Mutations in an antibody Fv against the anti-sigma factor antagonist from Cytophagales

Target, the anti-sigma factor antagonist: MKITQQSTESTLTLSLDGELDASSSVLLDTELSKPEILNNQKVLIDCRQLNYISSAGLGVFISHLQTFQDAGVKLVFFNMQDKVHNVFEILGLDSLMTIVPSEVEAVAV

Starting Fv, with its heavy and light chains each numbered sequentially: VH: QITLKESGPTLVKPTQTLTLTCTFSGFSATDGNVAISWIRQPPGKALEWLASILLIDVKNYNPSLKSRLTVTKDTSKNQVVLTMTNMDPVDTATYYCARSDLFYFDYWGQGTLVTVSS VL: DIQMTQSPSSLSTSVGDRVTITCRASQDIDDFLAWYQQKPGKAPKLLIYDADTLESGVASRFSGSGSGTDFTFTISSLQPEDVATYFCQQYYSKVRTFGQGTKLEIK

Backbone model:
Amino acid sequence: MKITQQSTESTLTLSLDGELDASSSVLLDTELSKPEILNNQKVLIDCRQLNYISSAGLGVFISHLQTFQDAGVKLVFFNMQDKVHNVFEILGLDSLMTIVPSEVEAVAV
Amino acid sequence: QITLKESGPTLVKPTQTLTLTCTFSGFSATDGNVAISWIRQPPGKALEWLASILLIDVKNYNPSLKSRLTVTKDTSKNQVVLTMTNMDPVDTATYYCARSDLFYFDYWGQGTLVTVSS
Amino acid sequence: DIQMTQSPSSLSTSVGDRVTITCRASQDIDDFLAWYQQKPGKAPKLLIYDADTLESGVASRFSGSGSGTDFTFTISSLQPEDVATYFCQQYYSKVRTFGQGTKLEIK
């Protein structure tokens, strides 16, 4: 899995390409654990090329939710493929996470 | 080593409320990718999923039974509690708690048979 | 609810034989399917998830295949310890449902 990033003054976008599994989740956890990530107002997760998510991968996002909320940093997912979005829905996690269809909507959050 | 164990009454009268406790060990009660689920198996019949609780306090219920079910957790005791109201003889089953890693159940307790009769 | 129909309901065969069990979903469930083994008087044990992925520590004689509505579980060479009931489970929807099971016995 590859993670690329783009920054503006107050927004960081992480683009996920490939499969988020137990081995690749370490890469994502490392990025989300960097102290400077909390200097953003928003962290956007571009899921357009995210083809698969395991429990370990989902757990990385879950483990950071409280830290982002405490810092006032919005975590927003967009461009989810139907199969990946279904994973969030069957676990009931769509009530805890901000998931929107498009980048335009993610930026507006 | 991951373990789960069900505890509670083995005999319940019709209309009474069943309370079952799942005590687990070998994994974190705060692990965001873990759910504890309740599944039952009537004698000679298929398994039926009842409820799940993610350890981050997200609860999911079987809609056919939702009005009768409550699931709660106590992370300090590594326990999940199922309450099922208005028990009927058709609810006689072996009740399991199981850990799930998202969607499927990778570790199961031994199960406890609950008989509902007068 | 998504209905899971297994075939056959029971099977009796010899040690060393190839065993095939099928599971059909009432709708497309992609690859969101698990297979379990339940020995008499015991809790279920997960064998296969995502239709074809073997759980850690499970013997390589077990395999799964399929997607959509039709799924197959195979034991390549039956062993005496494989006497059990086998069943599928879908997790495409919140309401997880299970097949009725296939009871496997040795002649």
């Amino acid at each position: 899995m590859k993670i690329t990033q783009q920054s503006t003054e107050s927004t960081l976008t992480l683009s996920l390409d490939g499969e988020l599994d137990a081995s690749s989740s370490v890469l994502l956890d490392t990025e989300l654990s960097k102290p400077e990530i909390l200097n953003n107002q928003k962290v956007l997760i571009d899921c357009r090329q995210l083809n698969y998510i395991s429990s370990a991968g989902l757990g990385v996002f879950i483990s950071h939710l409280q830290t982002f909320q405490d810092a006032g940093v919005k975590l927003v997912f967009f461009n989810m493929q139907d199969k990946v979005h279904n994973v969030f829905e069957i676990l009931g996690l769509d009530s805890l996470m901000t998931i929107v269809p498009s980048e335009v909507e993610a930026v507006a959050v | 080593q991951i373990t789960l164990k069900e505890s509670g009454p083995t005999l319940v009268k019709p209309t009474q409320t069943l309370t079952l406790t799942c005590t687990f060990s070998g994994f974190s009660a705060t692990d965001g990718n873990v759910a504890i689920s309740w599944i039952r198996q009537p004698p000679g019949k298929a398994l039926e999923w009842l409820a799940s609780i993610l350890l981050i306090d997200v609860k999911n219920y079987n809609p056919s039974l939702k009005s009768r079910l409550t699931v709660t957790k106590d992370t300090s005791k590594n326990q999940v509690v199922l309450t099922m109201t208005n028990m009927d003889p058709v609810d006689t089953a072996t009740y399991y708690c199981a850990r799930s890693d998202l969607f499927y159940f990778d570790y199961w307790g031994q199960g406890t048979l609950v008989t509902v009769s007068s | 609810d998504i209905q899971m129909t297994q075939s056959p309901s029971s099977l009796s065969t010899s040690v060393g034989d190839r065993v095939t069990i099928t599971c059909r979903a009432s709708q497309d469930i992609d690859d969101f399917l698990a297979w379990y083994q339940q020995k008499p008087g015991k809790a279920p044990k997960l064998l296969i998830y995502d239709a074809d992925t073997l759980e850690s520590g499970v013997a390589s004689r077990f395999s799964g295949s399929g997607s959509g509505t039709d799924f197959t579980f195979t034991i390549s060479s039956l062993q005496p310890e494989d006497v059990a009931t086998y069943f599928c489970q879908q997790y495409y929807s919140k309401v997880r449902t299970f097949g009725q099971g296939t009871k496997l016995e040795i002649k």

All structures and binding outcomes here are computed predictions, with no affinity measurements behind them.

1. Heavy G32R/F103Y is made in the starting Fv, the first reference, where heavy G32 grazes target I62 and heavy F103 rests against target V87 and I90. The mutant is a poorer predicted binder and is dropped. Its placement on the target is too uncertain for contacts to explain the result.

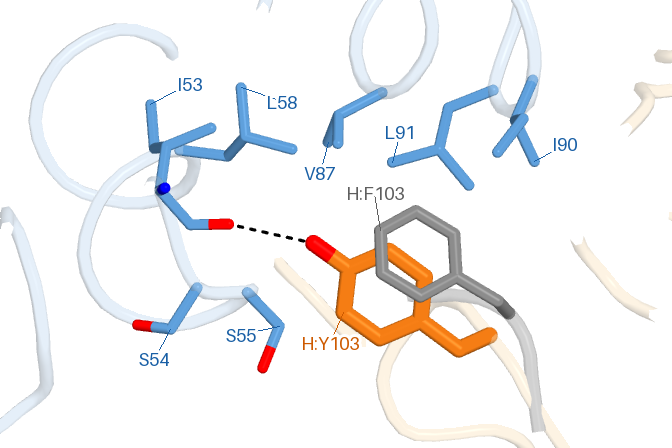
Heavy F103Y near target V87, I90 and L91, with the old side chain gray, the new one orange and target residues blue. These views use one predicted model apiece and draw its polar contacts as dashes; the text goes by what most predictions agree on, which may be fewer bonds.

2. Heavy N33V with light R96Q replaces an asparagine lying against target S55 and an arginine skimming target I90 and L91. The predicted effect is positive, and this mutant becomes the reference. Heavy V33 meets target L58, while light Q96 has no stable contact. A nonpolar partner for the leucine may help, as may removing a charge beside hydrophobic residues; the two effects are not separated.

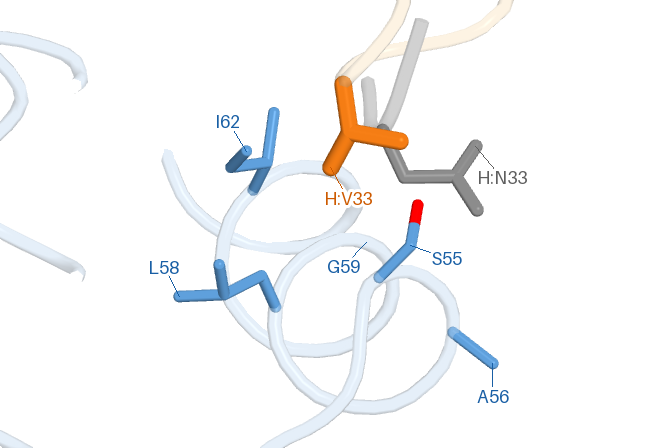
Heavy N33V near target S55, L58 and I62.

3. Heavy A35Q/N60T/F105L is combined with light Y91M. Heavy N60 hydrogen-bonds to the target L91 backbone, light Y91 brushes target I90, and heavy A35 and F105 make no consistent contact. The mutant outperforms the reference in silico, and all four mutations are carried forward. Heavy T60 gives up the hydrogen bond, but heavy Q35 and L54 now pack against target L91 in place of heavy F103, and light K94 gains a salt bridge to target D94. This rearrangement may explain the gain, which cannot be assigned to one mutation.

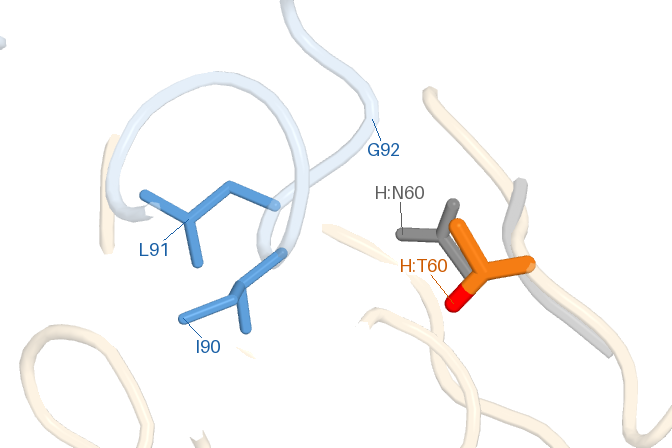
Heavy N60T beside target I90, L91 and G92.

4. Heavy L105F reverts a position with no stable target contact, and light D30R reverses a charge lying against target K83. The pair is expected to reduce affinity and is not kept. Salt bridges form from light R30 to target D82 and from light D50 to target K83, but light F32 and Y92 lose their packing against target I90 and N86, respectively. The added ion pairs apparently do not make up for that loss.

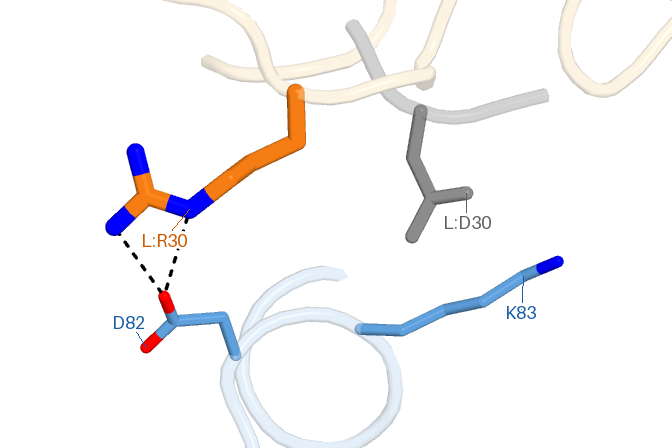
Light D30R beside target D82 and K83.

5. Heavy Q35M/D101S changes a glutamine packed against target L91 and an aspartate hydrogen-bonded to target S55. The mutant is predicted to bind worse, so the reference stands. Methionine preserves the leucine contact, whereas heavy S101 only grazes target S55. The missing hydrogen bond is the likelier cause, since serine is shorter than aspartate and a weaker acceptor.

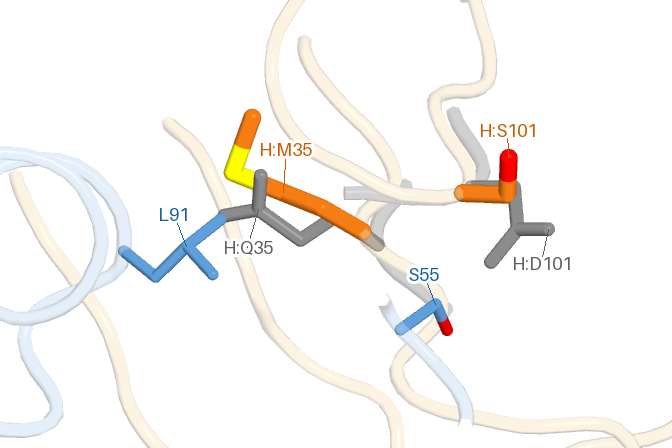
Heavy Q35M/D101S with target S55 and L91.

6. Heavy Q35L with light M91E alters the same glutamine at target L91 and a methionine in faint contact with target I90. This combination underperforms in silico and is set aside. Both new side chains touch the target only marginally, and light F32 loses its packing with target I90. Looser packing and the cost of placing a carboxylate beside isoleucine are both plausible causes.

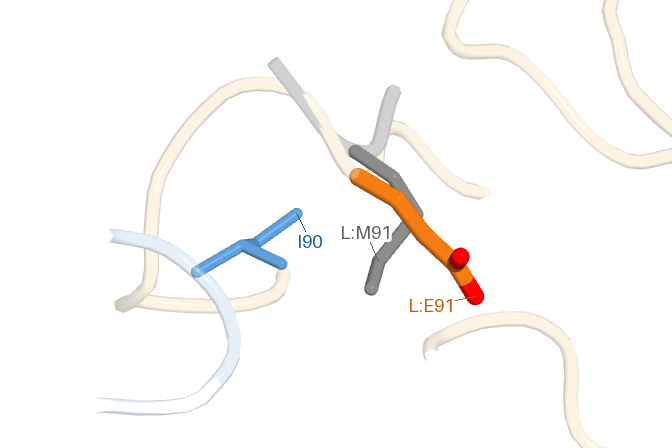
Light M91E beside target I90.

7. Heavy L102V accompanies light M91L/Y92I/S93A. Heavy L102 lies against target S55, light Y92 packs and hydrogen-bonds with target N86, and light M91 and S93 skim target I90. The predicted effect is negative, and the set is dropped. The new residues keep much the same partners, but light F32 again loses target I90. That indirect change may matter, as contacts at the mutated sites explain little.

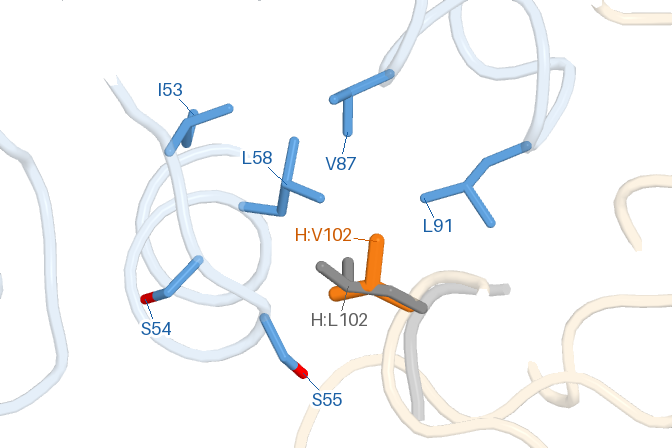
Heavy L102V among target S54, S55, L58 and V87.

8. Heavy F103L with light E55Q replaces a ring resting on target V87 and I90 and neutralizes a residue with no stable target contact. The mutant is a better predicted binder and becomes the reference. Heavy L103 keeps only the isoleucine contact, and heavy Q35 loosens from target L91, so added contact does not explain the gain. The smaller leucine may fit more easily, although the charge change could also contribute.

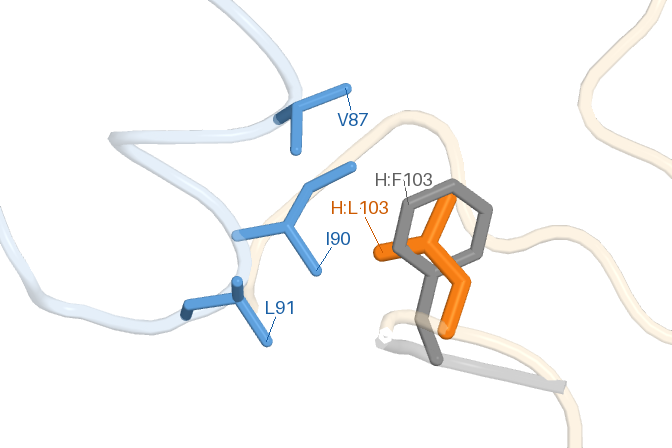
Heavy F103L near target V87, I90 and L91.

9. Heavy I56V with light D31N shortens a side chain touching target I62 and neutralizes the salt-bridge partner of target K83. Predicted binding is about the same, and the reference is retained. Valine still reaches the isoleucine, and asparagine hydrogen-bonds to the lysine. Both conservative replacements appear to preserve enough of the original interactions.

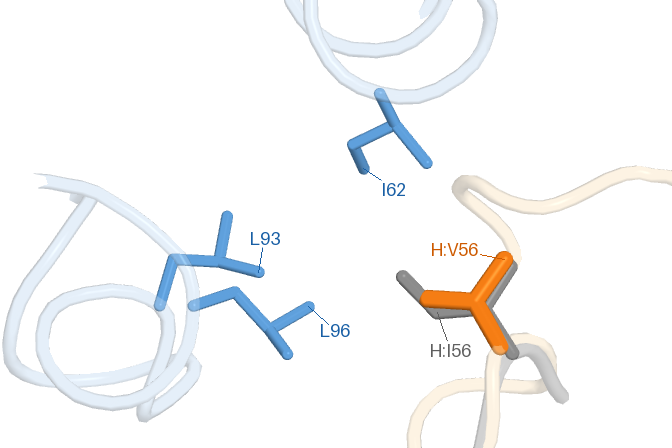
Heavy I56V near target I62, L93 and L96.

10. Heavy L54W with light F32E changes a leucine seated against target L91 and L93 and a phenylalanine covering target K83, N86 and V87. The mutant is predicted to bind far worse and is discarded. Tryptophan adds contact with target I62 and a hydrogen bond to the target L91 backbone. Glutamate, however, scarcely reaches target K83, and light Y92 loses its packing with target N86. Losing the phenylalanine ring probably dominates, though strain from the bulky tryptophan is not excluded.

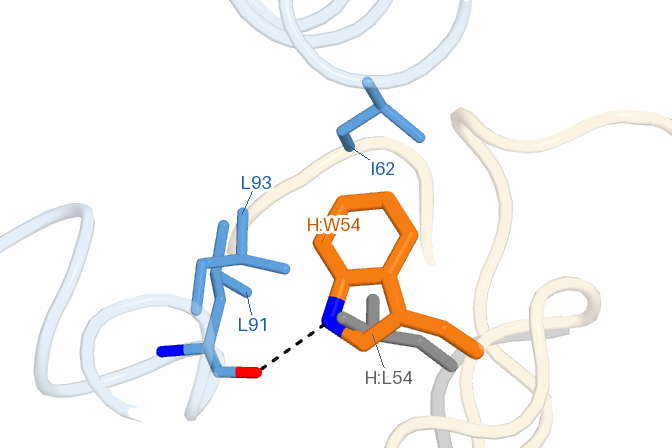
Heavy L54W among target I62, L91 and L93.

11. Heavy L103F with light D31N restores phenylalanine where leucine meets target I90 and again replaces the aspartate paired with target K83. These mutations are expected to reduce affinity, and neither is kept. Light N31 hydrogen-bonds to the lysine, and heavy F103 regains target V87 while heavy L102 loses it. Since light D31N is tolerated in mutant 9, the ring is the likelier liability, perhaps because it crowds its neighbor.

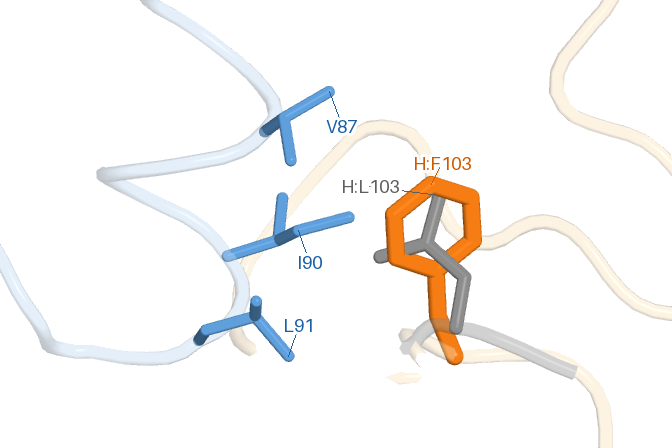
Heavy L103F near target V87, I90 and L91.

12. Heavy Q35T with light Y92H replaces a glutamine that now only brushes target L91 and a tyrosine that lies against target N86 and bonds to it through the backbone. The predicted effect is roughly neutral, leaving the reference in place. Threonine remains a marginal contact, and histidine keeps the backbone bond without the packing. The tyrosine side chain thus seems replaceable here.

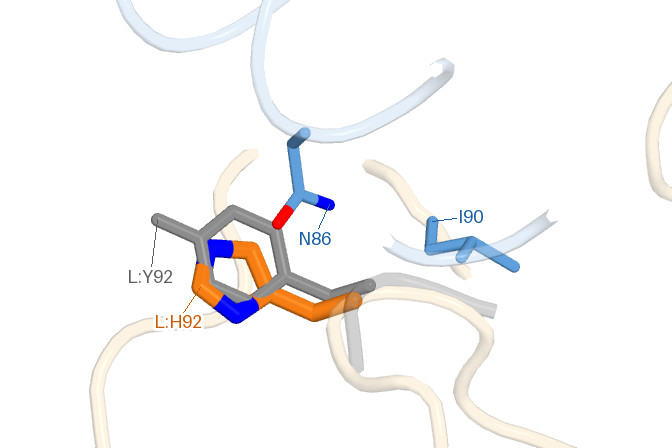
Light Y92H beside target N86 and I90.

13. Light D31S/Y92I changes the aspartate paired with target K83 and the tyrosine at target N86. The result is a poorer predicted binder, which is not carried forward. Serine has no lasting contact, and isoleucine only skims target N86 and I90, without the backbone bond. Releasing both polar attachments to this helix probably accounts for the decline.

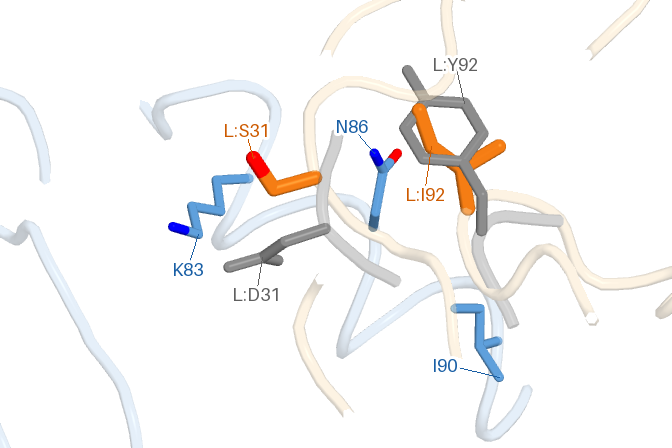
Light D31S/Y92I with target K83, N86 and I90.

14. Light M91L/V95P alters two CDR-L3 residues, the first grazing target I90 and the second without a stable contact. The pair is expected to enhance affinity and joins the reference. Leucine lightly touches target N86 and I90, and proline stays out of steady contact. Light K94 exchanges its salt bridge with target D94 for a hydrogen bond to the target E89 backbone. The benefit may lie in loop shape, which proline can restrain, but neither mutation is tested alone.

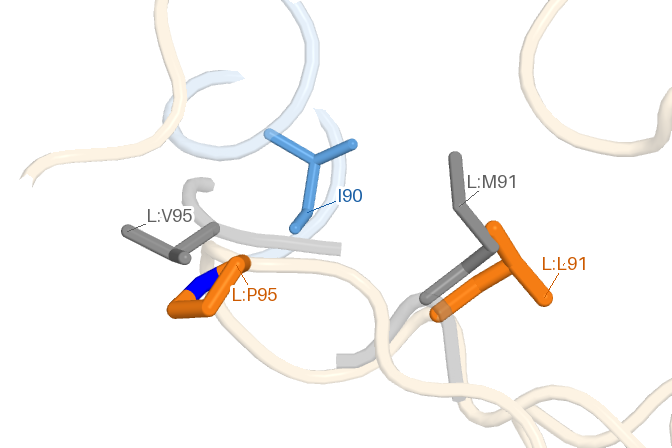
Light M91L/V95P near target I90.

15. Light D31G/Y92N returns to the partners of target K83 and N86. Predicted affinity is essentially unchanged, so the reference stays. Glycine forfeits the salt bridge, while asparagine hydrogen-bonds to target N86. Comparison with mutant 13 suggests that the salt bridge can be spared when a bond to target N86 survives, although the two backgrounds differ.

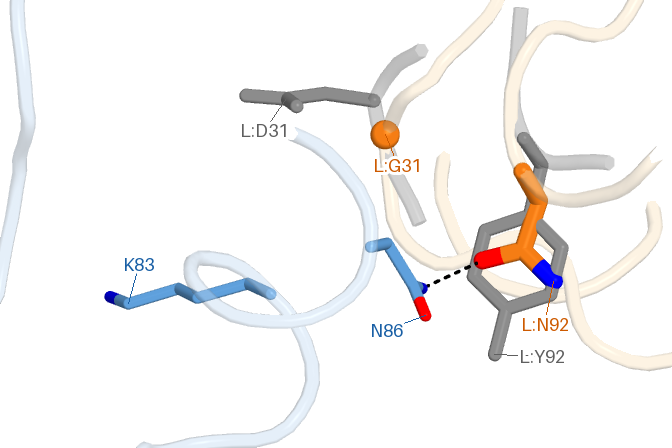
Light D31G/Y92N with target K83 and N86.

16. Heavy L102V with light Q96V shortens a leucine spanning target S54, S55, V87 and L91 and a glutamine that now rests against target I90. The mutant underperforms the reference in silico and is dropped. Heavy V102 contacts target S55 and L58 only, and light V96 has no stable partner. Valine seems too short to bridge these parts of the target, consistent with mutant 7, though heavy L102V is never isolated.

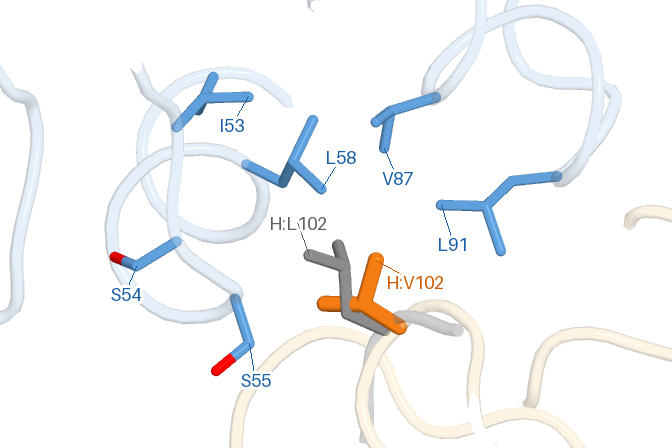
Heavy L102V among target S55, L58, V87 and L91.

17. Heavy V33Y/D101T is combined with light L91I/K94H. Heavy V33 lies against target S55 and L58, and heavy D101 hydrogen-bonds to that serine. Light L91 brushes target N86 and I90, and light K94 bonds to the target E89 backbone. The predicted effect is strongly negative, and the reference stands. Tyrosine meets target S55 and G59, threonine loses the serine hydrogen bond, and histidine shifts to target I90. Heavy L102 also loses target S54 and S55, suggesting that disruption around these serines is a major cost.

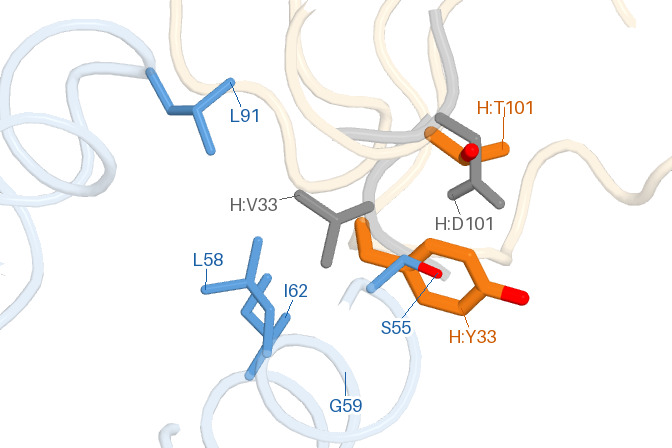
Heavy V33Y/D101T near target S55, L58 and G59.

18. Heavy I56L/V58I/T60D accompanies light K94R. Heavy I56 and V58 sit against target I62 and G92, respectively, heavy T60 skims target I90 to G92, and light K94 bonds to the target E89 backbone. The mutant is predicted to bind worse and is not kept. Heavy L56 retains its partner, heavy I58 adds target L93 and L96, and light R94 moves to target I90. Heavy D60 has no stable contact, and heavy L54 loses target L91. That loss, or a new charge near a nonpolar patch, may outweigh the extra packing.

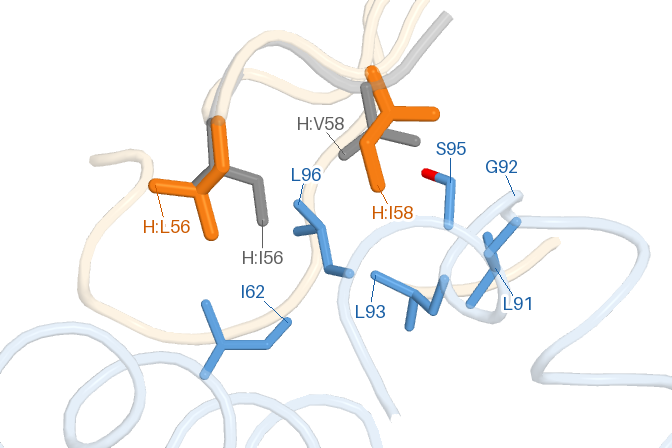
Heavy I56L/V58I near target I62, G92, L93 and L96.

The best design overall is mutant 14, which carries heavy N33V/A35Q/N60T/F103L/F105L and light E55Q/Y91L/V95P/R96Q. It is a far better predicted binder than the starting Fv, and its interface is modelled with confidence.

Final Fv: VH: QITLKESGPTLVKPTQTLTLTCTFSGFSATDGVVQISWIRQPPGKALEWLASILLIDVKTYNPSLKSRLTVTKDTSKNQVVLTMTNMDPVDTATYYCARSDLLYLDYWGQGTLVTVSS VL: DIQMTQSPSSLSTSVGDRVTITCRASQDIDDFLAWYQQKPGKAPKLLIYDADTLQSGVASRFSGSGSGTDFTFTISSLQPEDVATYFCQQLYSKPQTFGQGTKLEIK

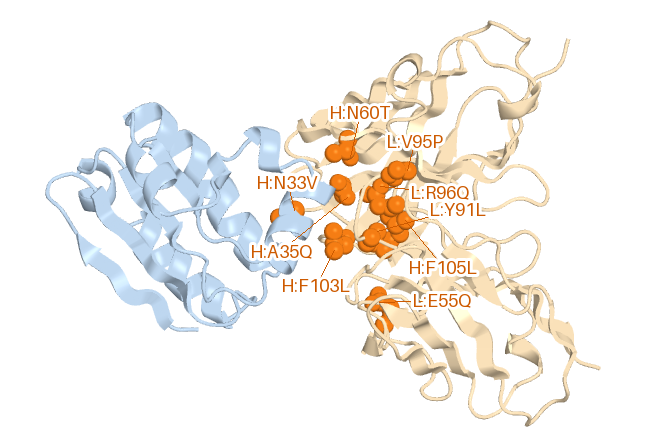
The final complex, with the target pale blue, the binder pale orange and side chains that differ from the start as orange spheres.

The predictions favor medium-sized aliphatic side chains over the target's hydrophobic helical surface: heavy V33 at target L58, heavy L54 at target L91 and L93, isoleucine or valine at heavy 56 against target I62, and heavy L103 at target I90. Heavy L102 reaches from target S54 and S55 to V87 and L91, and light F32 supplies an aromatic face for target K83 and V87.

The favored polar contacts are hydrogen bonds from heavy D101 to target S55 and from light 92, as tyrosine, histidine or asparagine, to target N86. Light L91 and P95 are favored together, with light K94 reaching the target E89 backbone, whereas the light D31 salt bridge appears optional. Although every mutant combines several changes, the predictions argue against large rings at heavy 33, 54 and 103, shortening heavy L102, acidic residues at light 32 or 91, and new salt bridges gained at the expense of existing packing.